# Mutating a minibinder against a Burkholderiaceae AraC-like protein

The target was an AraC-like protein from Burkholderiaceae, possibly a single domain of it: MDIESFKADLTNTGYQEVLEKTYAPNQFIETHKHPFRARAVITAGEMTISWGAVSREYRVGDIFEIEAGDEHSEQYGPTGATYLVGRKFPA

The starting design was a 90-residue minibinder: SDEDMLLAWIVRGVMVFTREYREIRERHERRRRRRGREEEEEEERRELRRLLRRVLRNYIRRHYSSLSRREQRRLVNRVFRIIVADEDKV

Modelled complex:
């Protein structure tokens, strides 16, 4: 995956905010929700996102999406993780 | 409160749709390619937080005009803290 192409695609498809974020080993973020859609690619490490009882692991190169309003939690792996995320706010 | 959280998301949405938001983001992206990344990120954060506070203050003054100036300022500060706290989540 070319990171610059991923950034361009986010901007061109209406994502207003594009951020790179890095999380510590084993960091856990409790269940929450937000009004924006998130679309992200993992660039380092790994993480697991849980929607209730459903969980999915994401590794370098994997893309995840979180729909606006969906409750989720985040578990970062033993080396942490970095992702590039676009956030698309409702009009 | 639920009302404060809703207000935080409304104001955040107003901000990211402004031309000023886009101009700040684009300017700092260009500078990062030519300058030190760490200092540029901190400058961008400060600039965006100034924009956020201005947008928030304007929104509250317009839509919460029945509150005193002191009450409006307290609401601005409370909602600002909520928005900043949510910056650390996906």
């Amino acid at each position: 995956m070319d990171i610059e192409s991923f950034k361009a695609d986010l901007t061109n498809t209406g994502y207003q905010e594009v951020l790179e974020k890095t999380y510590a080993p084993n960091q856990f973020i409790e269940t929450h929700k937000h009004p924006f859609r998130a679309r992200a690619v993992i660039t380092a490490g790994e993480m697991t996102i849980s929607w209730g009882a459903v969980s999915r692991e994401y590794r370098v190169g994997d893309i995840f999406e979180i729909e606006a309003g969906d409750e989720h939690s985040e578990q970062y792996g033993p080396t942490g993780a970095t992702y590039l995320v676009g956030r698309k706010f409702p009009a | 409160s639920d009302e404060d959280m809703l207000l935080a998301w409304i104001v955040r949405g107003v901000m990211v749709f402004t031309r000023e938001y886009r101009e700040i983001r684009e300017r700092h992206e260009r500078r990062r390619r030519r300058r030190g990344r760490e200092e540029e990120e901190e400058e961008e954060r400060r600039e965006l937080r100034r924009l956020l506070r201005r947008v928030l203050r304007n929104y509250i003054r317009r839509h919460y005009s029945s509150l005193s100036r002191r009450e409006q300022r307290r609401l601005v500060n409370r909602v600002f803290r909520i928005i900043v706290a949510d910056e650390d989540k996906v």

All structures and outcomes described here were predicted by a model, and none came from an experiment.

The site combined strands and loops. The binder's first helix lay against target H34, P35, F36 and F89 to A91, while R12, Y21 and R25 made polar contacts with the strand carrying target E17 and V18. The binder's tail ended in V90, which rested on target F64, E74 and Y83.

Each variant was made from and compared with the baseline, the best design up to that point. Residues belong to the binder unless marked as the target's.

## D to N at position 86, E to D at position 87

In helix 4, D86 had no stable target contact, and the backbone of E87 hydrogen-bonded to target K21. The variant scored far above the starting design and became the baseline.

N86 remained free, while the D87 backbone bonded to target R87. Removing a charge or shortening a side chain may have helped seat the tail, but neither mutation was tested alone.

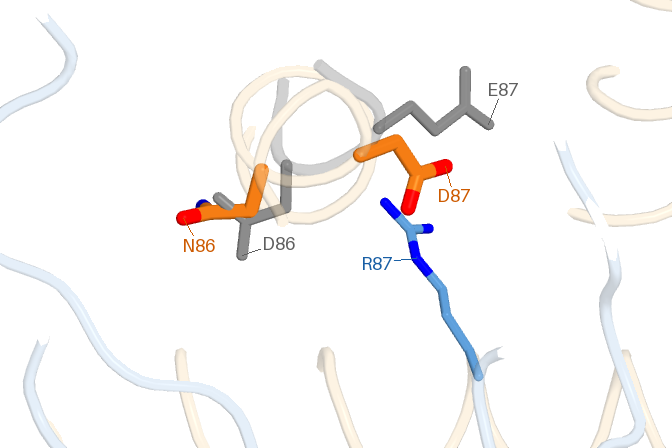
D to N at position 86 and E to D at position 87 near target R87, with old side chains gray, new ones orange and target residues blue. These views use one predicted model apiece and draw its polar contacts as dashes; the text goes by what most predictions agree on, which may be fewer bonds.

## W to Y at position 9, V to Q at position 11, R to E at position 49

W9, in helix 1, lay against target H34, P35, F36 and F89, whereas V11 and R49 had no lasting target partners. Predicted affinity was lower, and the baseline stayed.

Y9 reached only target P35. The smaller ring may have covered less surface here, although the other mutations could also have contributed.

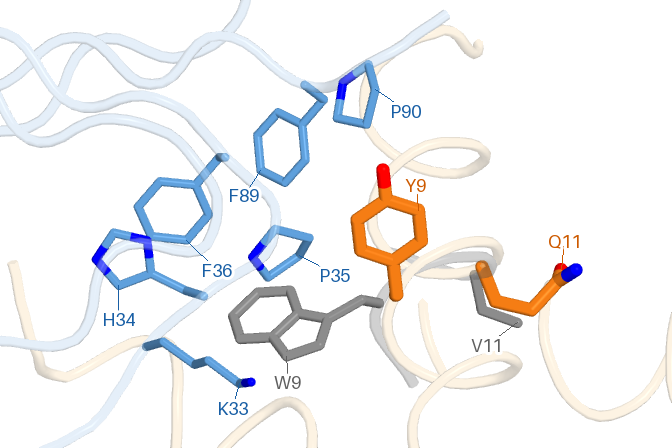
W to Y at position 9 and V to Q at position 11, with target K33 to F36, F89 and P90.

## W to Y at position 9, M to L at position 15, F to Q at position 17

Along helix 1, W9 covered the patch around target P35, M15 made no stable contact, and F17 touched target Q16, P90 and A91. This combination scored far below the baseline.

The model could not place the binder reliably, leaving no contacts to explain the drop.

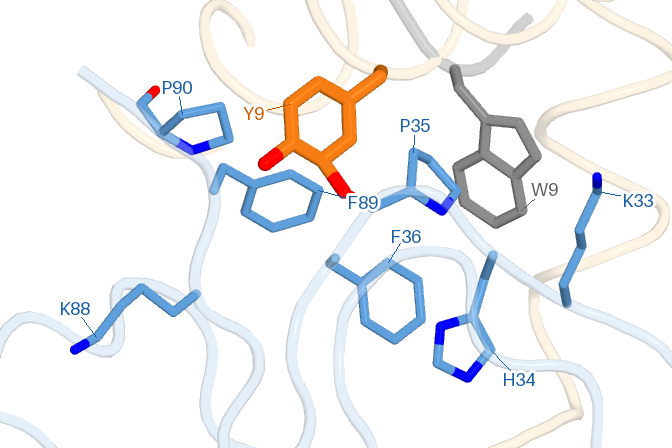
W to Y at position 9, with target K33 to F36 and K88 to P90.

## F to D at position 17, N to R at position 58

F17 rested on target Q16, P90 and A91, while N58 in helix 3 had no regular partner. Predicted affinity fell sharply.

Neither new residue engaged the target. The binder shifted, bringing V11 and M15 onto target F89 and pulling W9 off target H34, P35 and F36. A charge may have been poorly tolerated beside the largely nonpolar end of the target.

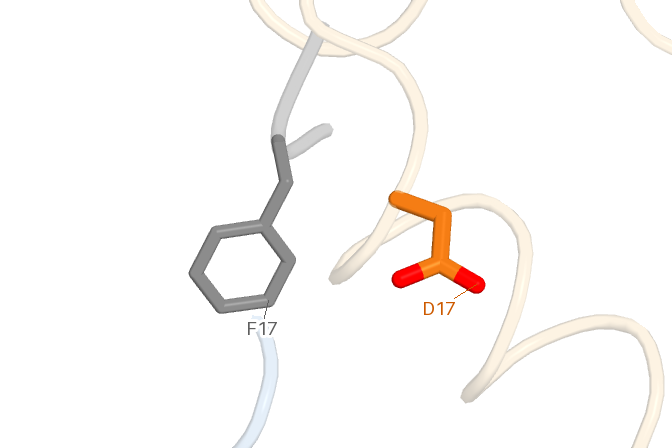
F to D at position 17, with the old binder overlaid on the new pose.

## W to Y at position 9, F to Q at position 17

W9 contacted target H34, P35, F36 and F89, and F17 contacted target Q16, P90 and A91. The pair scored above the baseline, and both mutations were carried forward.

Y9 lay on target P35, F36, F89 and P90, while Q17 only grazed target Q16. M5 gained target P35, and L6 and I10 gained target P90, though V90 lost target I66. Shrinking both large rings together probably let the start of helix 1 settle closer.

The earlier variant that also carried L15 differed in nothing else, so leucine accounted for its large drop, for reasons the contacts did not reveal.

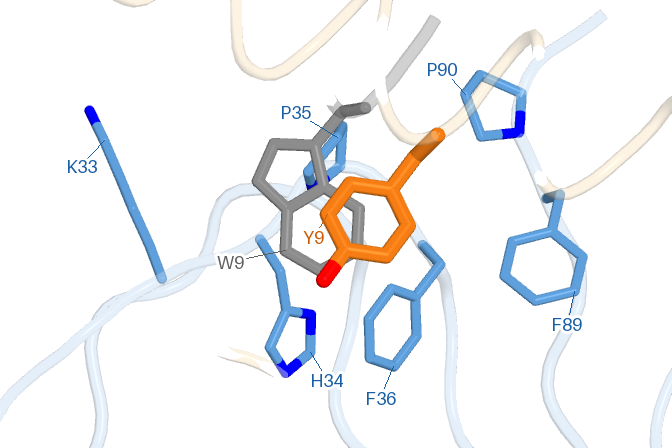
W to Y at position 9, with target K33 to F36, F89 and P90.

## V to Q at position 11, N to R at position 58, H to N at position 63

V11 in helix 1 and N58 and H63 in helix 3 all lacked stable target contacts. Predicted affinity was higher, making this the new baseline.

The replacements did not engage the target either. Elsewhere, I10 gained target A91, and D87 lost its backbone bond to target R87. The benefit was presumably indirect and could not be assigned to one mutation.

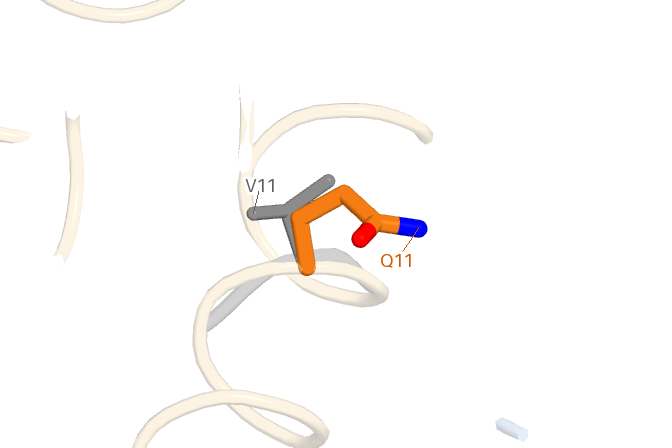
V to Q at position 11, with no target residue near enough to draw.

## Y to L at position 21, R to Y at position 25, K to Y at position 89

In helix 2, Y21 hydrogen-bonded to target E17, and R25 to the backbone of target V18. In the tail, K89 lay along target I29 and H32. The variant scored far below the baseline.

No dependable arrangement of the complex emerged. Leucine cannot replace tyrosine's hydrogen bond, which was one possible cause among several.

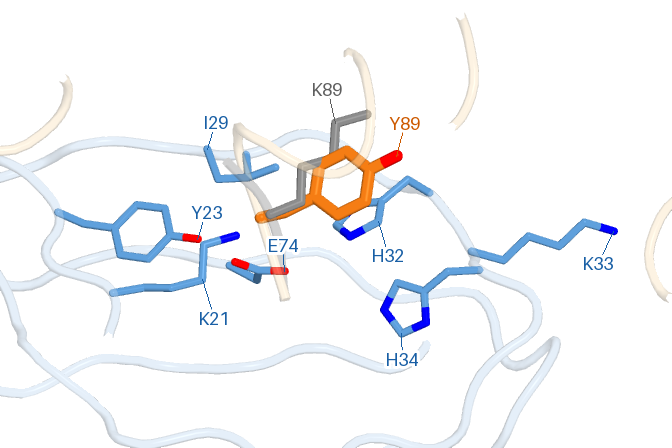
K to Y at position 89, with target residues including Y23, I29 and H32.

## V to Y at position 16, Y to H at position 21

V16 in helix 1 touched target Q16, E17 and F89, and Y21 bonded to target E17. Predicted affinity came out lower.

Y16 kept valine's contacts and added a hydrogen bond to target E17. However, H21 disengaged and R25 lost target V18, suggesting that the new bond did not compensate for loosening helix 2.

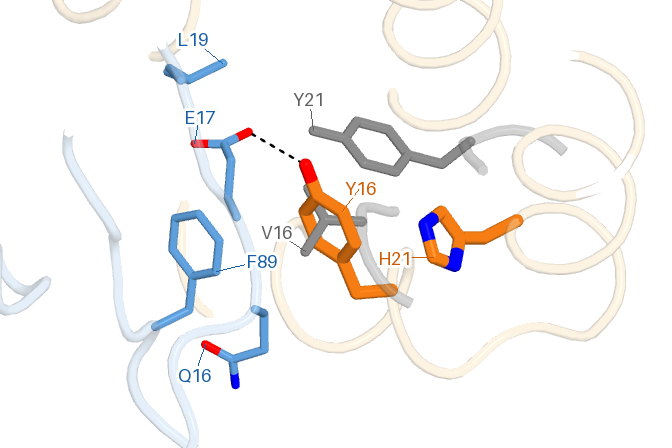
V to Y at position 16 and Y to H at position 21, with target Q16, E17, L19 and F89.

## R to Y at position 12, V to Y at position 90

R12 formed a salt bridge with target E17 and touched target F89, close to the like charge of target R87. V90 nestled against target F64, E74 and Y83, with backbone bonds to target H32, H34, H72 and E74. The result was a much lower predicted affinity.

Y12 traded the salt bridge for a hydrogen bond. Y90 left valine's pocket, lying on target H32 and H34 with its backbone bonded to target K21. The ring was probably too large to fit.

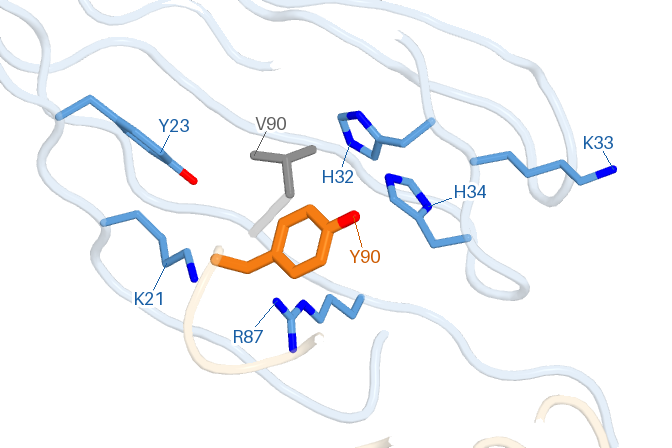
V to Y at position 90 near target K21, H32 and H34, with the old binder overlaid on the new pose.

## Y to F at position 21, N to Y at position 86

Y21 both touched and hydrogen-bonded to target E17, while N86 merely brushed target R87. Together the mutations scored far below the baseline.

F21 kept only a glancing contact with target E17, and Y86 leaned on target H32. Losing the hydroxyl at position 21 likely mattered, though added bulk near the tail may have too.

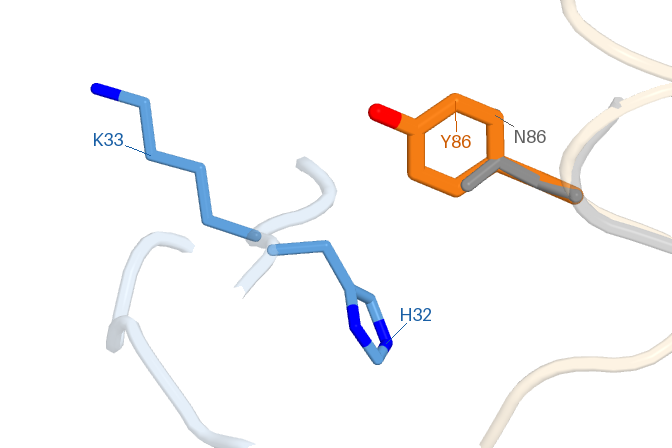
N to Y at position 86, with target H32 and K33.

## Y to R at position 9, R to E at position 81, D to G at position 88

Y9 sat among target P35, F36, F89 and P90, R81 in helix 4 had no stable contact, and D88 made a backbone bond to target Y23. Predicted affinity dropped steeply.

R9 disengaged and G88 only skimmed target Y23 and I29. The binder moved, and M5, L6 and I10 lost their contacts with the target's prolines. Arginine probably suited this nonpolar patch poorly, and glycine may have loosened the tail.

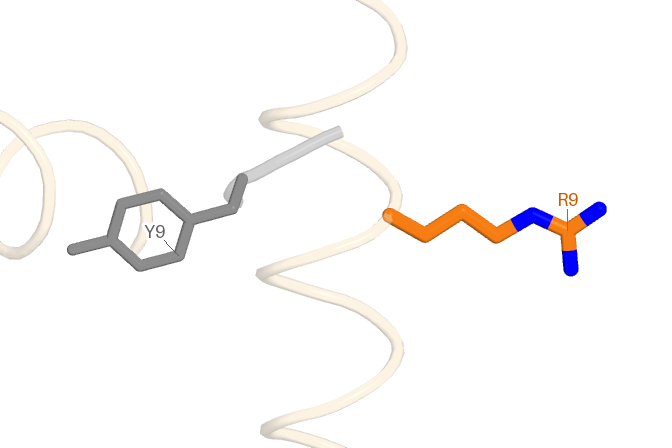
Y to R at position 9, with the old binder overlaid on the new pose.

## D to L at position 2, K to R at position 89

D2, at the start of helix 1, formed a salt bridge with target K33, and K89 lay on target I29 and H32. This variant scored below the baseline.

L2 found no partner. R89 kept lysine's contacts and added a backbone bond to target R87, but V90 lost its bond to target H32. Either lost interaction could have been responsible.

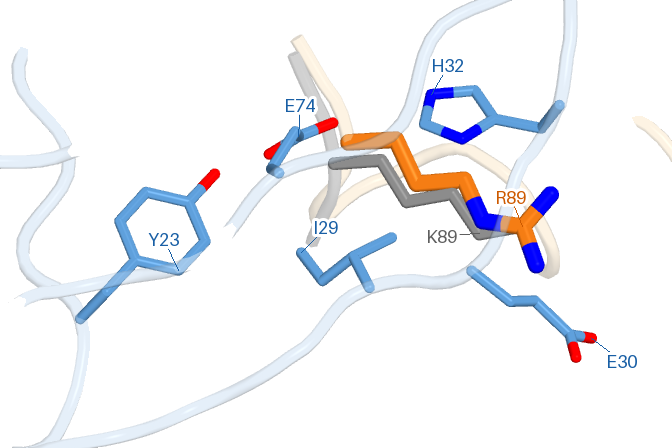
K to R at position 89, with target Y23, I29, E30, H32 and E74.

## D to Q at position 2, M to Q at position 5, G to M at position 13

In helix 1, D2 paired with target K33, M5 covered target H34 and P35, and G13 just reached target F89. Predicted affinity was far lower.

None of the replacements held a contact. L6 and I10 lost target P90, and Y9 lost target F36. New bonds from N86 and D87 to target R87 apparently could not offset the loosening of helix 1.

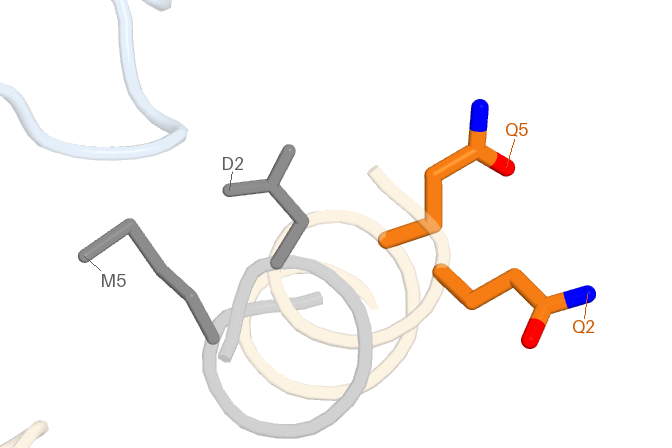
D to Q at position 2 and M to Q at position 5, with the old binder overlaid on the new pose.

## Y to D at position 9, R to E at position 37, K to E at position 89

Y9 occupied the target's proline and phenylalanine patch, R37 in helix 3 formed a salt bridge with target E20, and K89 touched target I29 and H32. The variant scored far below the baseline.

Its position on the target was uncertain. Plausibly, aspartate was costly to bury and E37 repelled target E20.

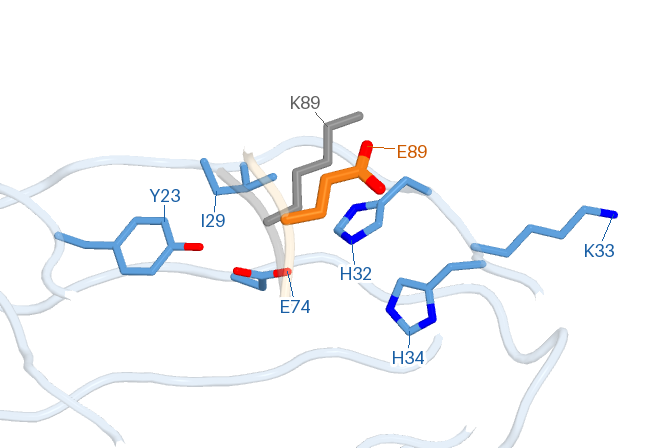
K to E at position 89, with target residues including I29, H32 and E74.

## L to M at position 6, D to E at position 88, V to L at position 90

L6 touched target P35 and P90, D88 made a backbone bond to target Y23, and V90 filled the pocket by target F64 and Y83. Although each mutation was conservative, predicted affinity was much lower.

The model gave no trustworthy complex. Leucine may have been too long for valine's pocket, but its effect was not isolated.

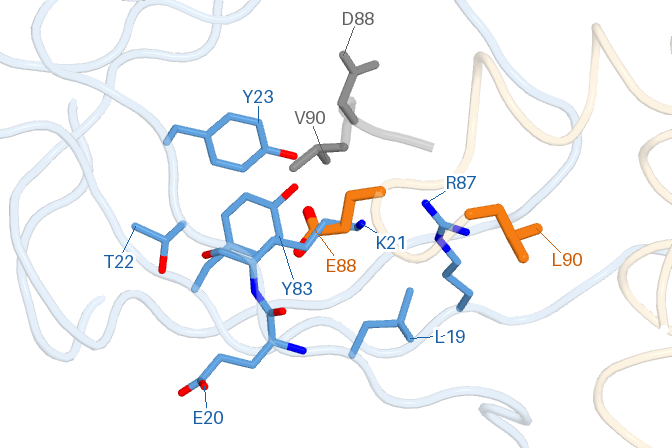
D to E at position 88 and V to L at position 90 near target K21, Y23 and Y83, with the variant overlaid on the earlier pose.

## I to W at position 10, K to S at position 89

I10 in helix 1 lay on target P90 and A91, and K89 on target I29 and H32. The pair scored below the baseline.

W10 reached no new partners. S89 retained lysine's contacts and added hydrogen bonds to target H32 and, through backbone, target K21, while D88 lost target Y23. The extra bonds may have come at the cost of a less favorable tail position.

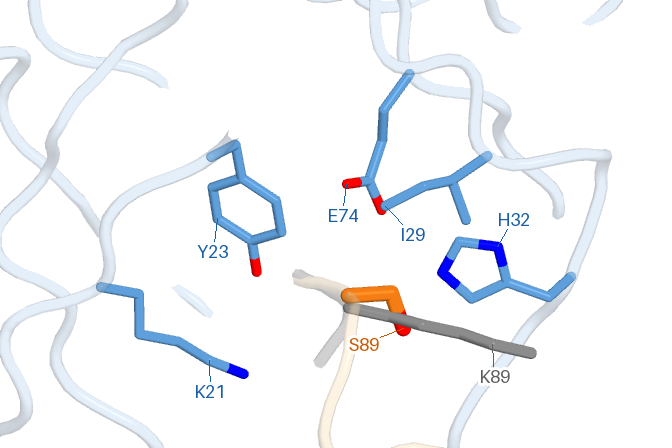
K to S at position 89, with target K21, Y23, I29, H32 and E74.

## R to M at position 25, V to H at position 90

R25 bonded to the backbone of target V18, and V90 held the tail against target F64, E74 and Y83. Predicted affinity fell far below that of the baseline.

M25, whose side chain cannot donate a hydrogen bond, lost contact. H90 only brushed target K21, Y23, I29 and H32, again suggesting that the pocket excluded larger residues.

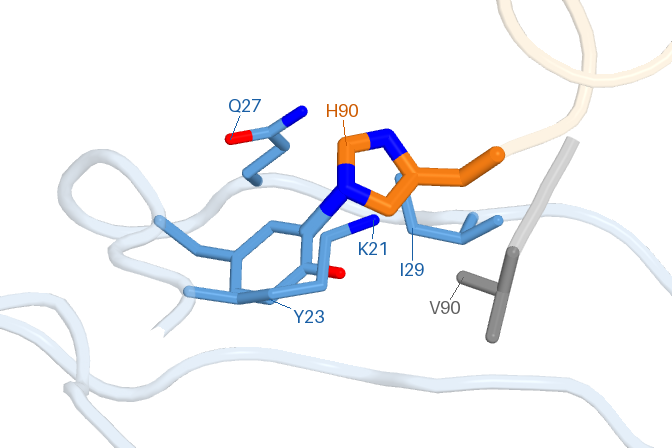
V to H at position 90 near target K21, Y23, Q27 and I29, with the old binder overlaid on the new pose.

## R to L at position 12, M to L at position 15, Q to N at position 17

R12 paired with target E17 and touched target F89, M15 had no lasting partner, and Q17 rested on target Q16. These mutations scored far below the baseline.

The binder could not be placed with confidence. Removing the salt bridge was a likely factor, as was L15, given its earlier effect.

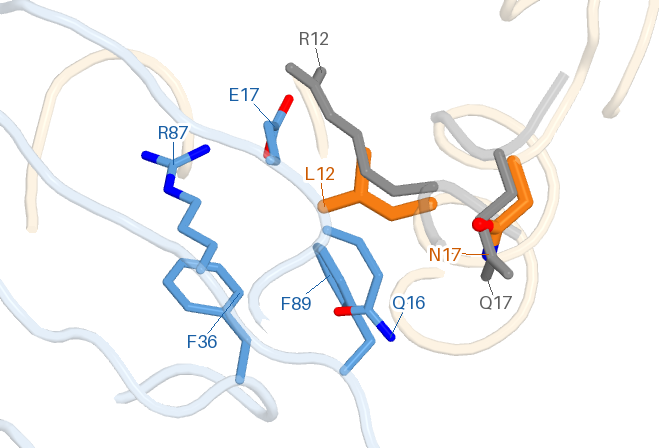
R to L at position 12 and Q to N at position 17, with target Q16, E17, F36, R87 and F89.

## Y to F at position 9, V to S at position 16

Y9 contacted target P35, F36, F89 and P90, and V16 contacted target Q16, E17 and F89. A large fall in predicted affinity followed.

No reliable binding geometry was found. Serine may have offered too little nonpolar surface to target F89, though a role for the Y9 hydroxyl could not be excluded.

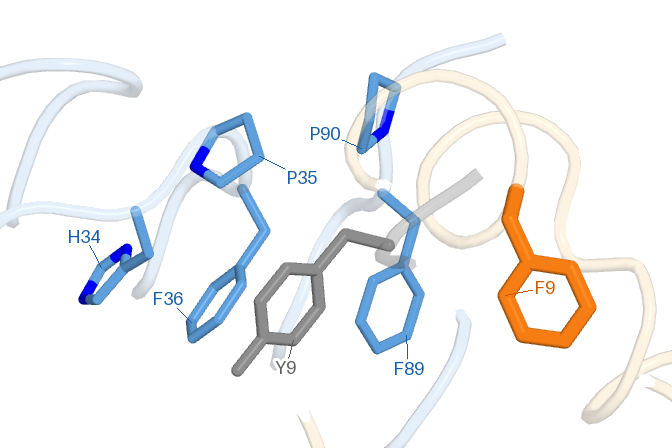
Y to F at position 9 near target H34, P35, F36, F89 and P90, with the variant overlaid on the earlier pose.

## The resulting design

The best design was the sixth variant: SDEDMLLAYIQRGVMVQTREYREIRERHERRRRRRGREEEEEEERRELRRLLRRVLRRYIRRNYSSLSRREQRRLVNRVFRIIVANDDKV

It carried Y9, Q11, Q17, R58, N63, N86 and D87, scored far above the starting design, and had a confidently predicted interface.

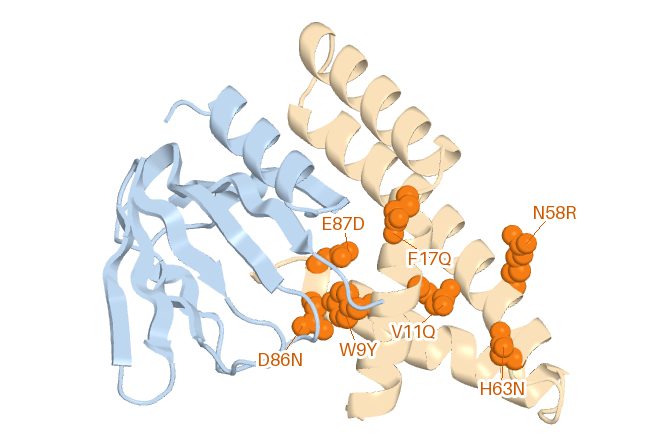
The whole complex, with the target pale blue, the binder pale orange and side chains that differ from the start as orange spheres.

## What this target wants from a binder

Because mutations came in groups, most preferences at single positions remain inferences. The predictions favored a largely nonpolar face on helix 1, with M5, L6, Y9 and I10 spread over the loops around target P35 and P90, and V16 against target F89. Tyrosine at position 9 was favored together with glutamine at position 17. Variants with a charge at either position scored far lower, as did those with leucine in place of M15.

Around that face, the predictions favored complementary polar groups: an acid at position 2 for target K33, arginine at position 12 and tyrosine at position 21 for target E17, a hydrogen-bond donor at position 25 for the backbone of target V18, and a positive charge at position 37 for target E20.

At the tail, they favored N86 with D87, followed by D88, K89 and a small, branched valine at position 90, whose backbone could bond to target H32, H34, H72 and E74. They argued against enlarging that last residue, and against adding new hydrogen bonds at the expense of established ones.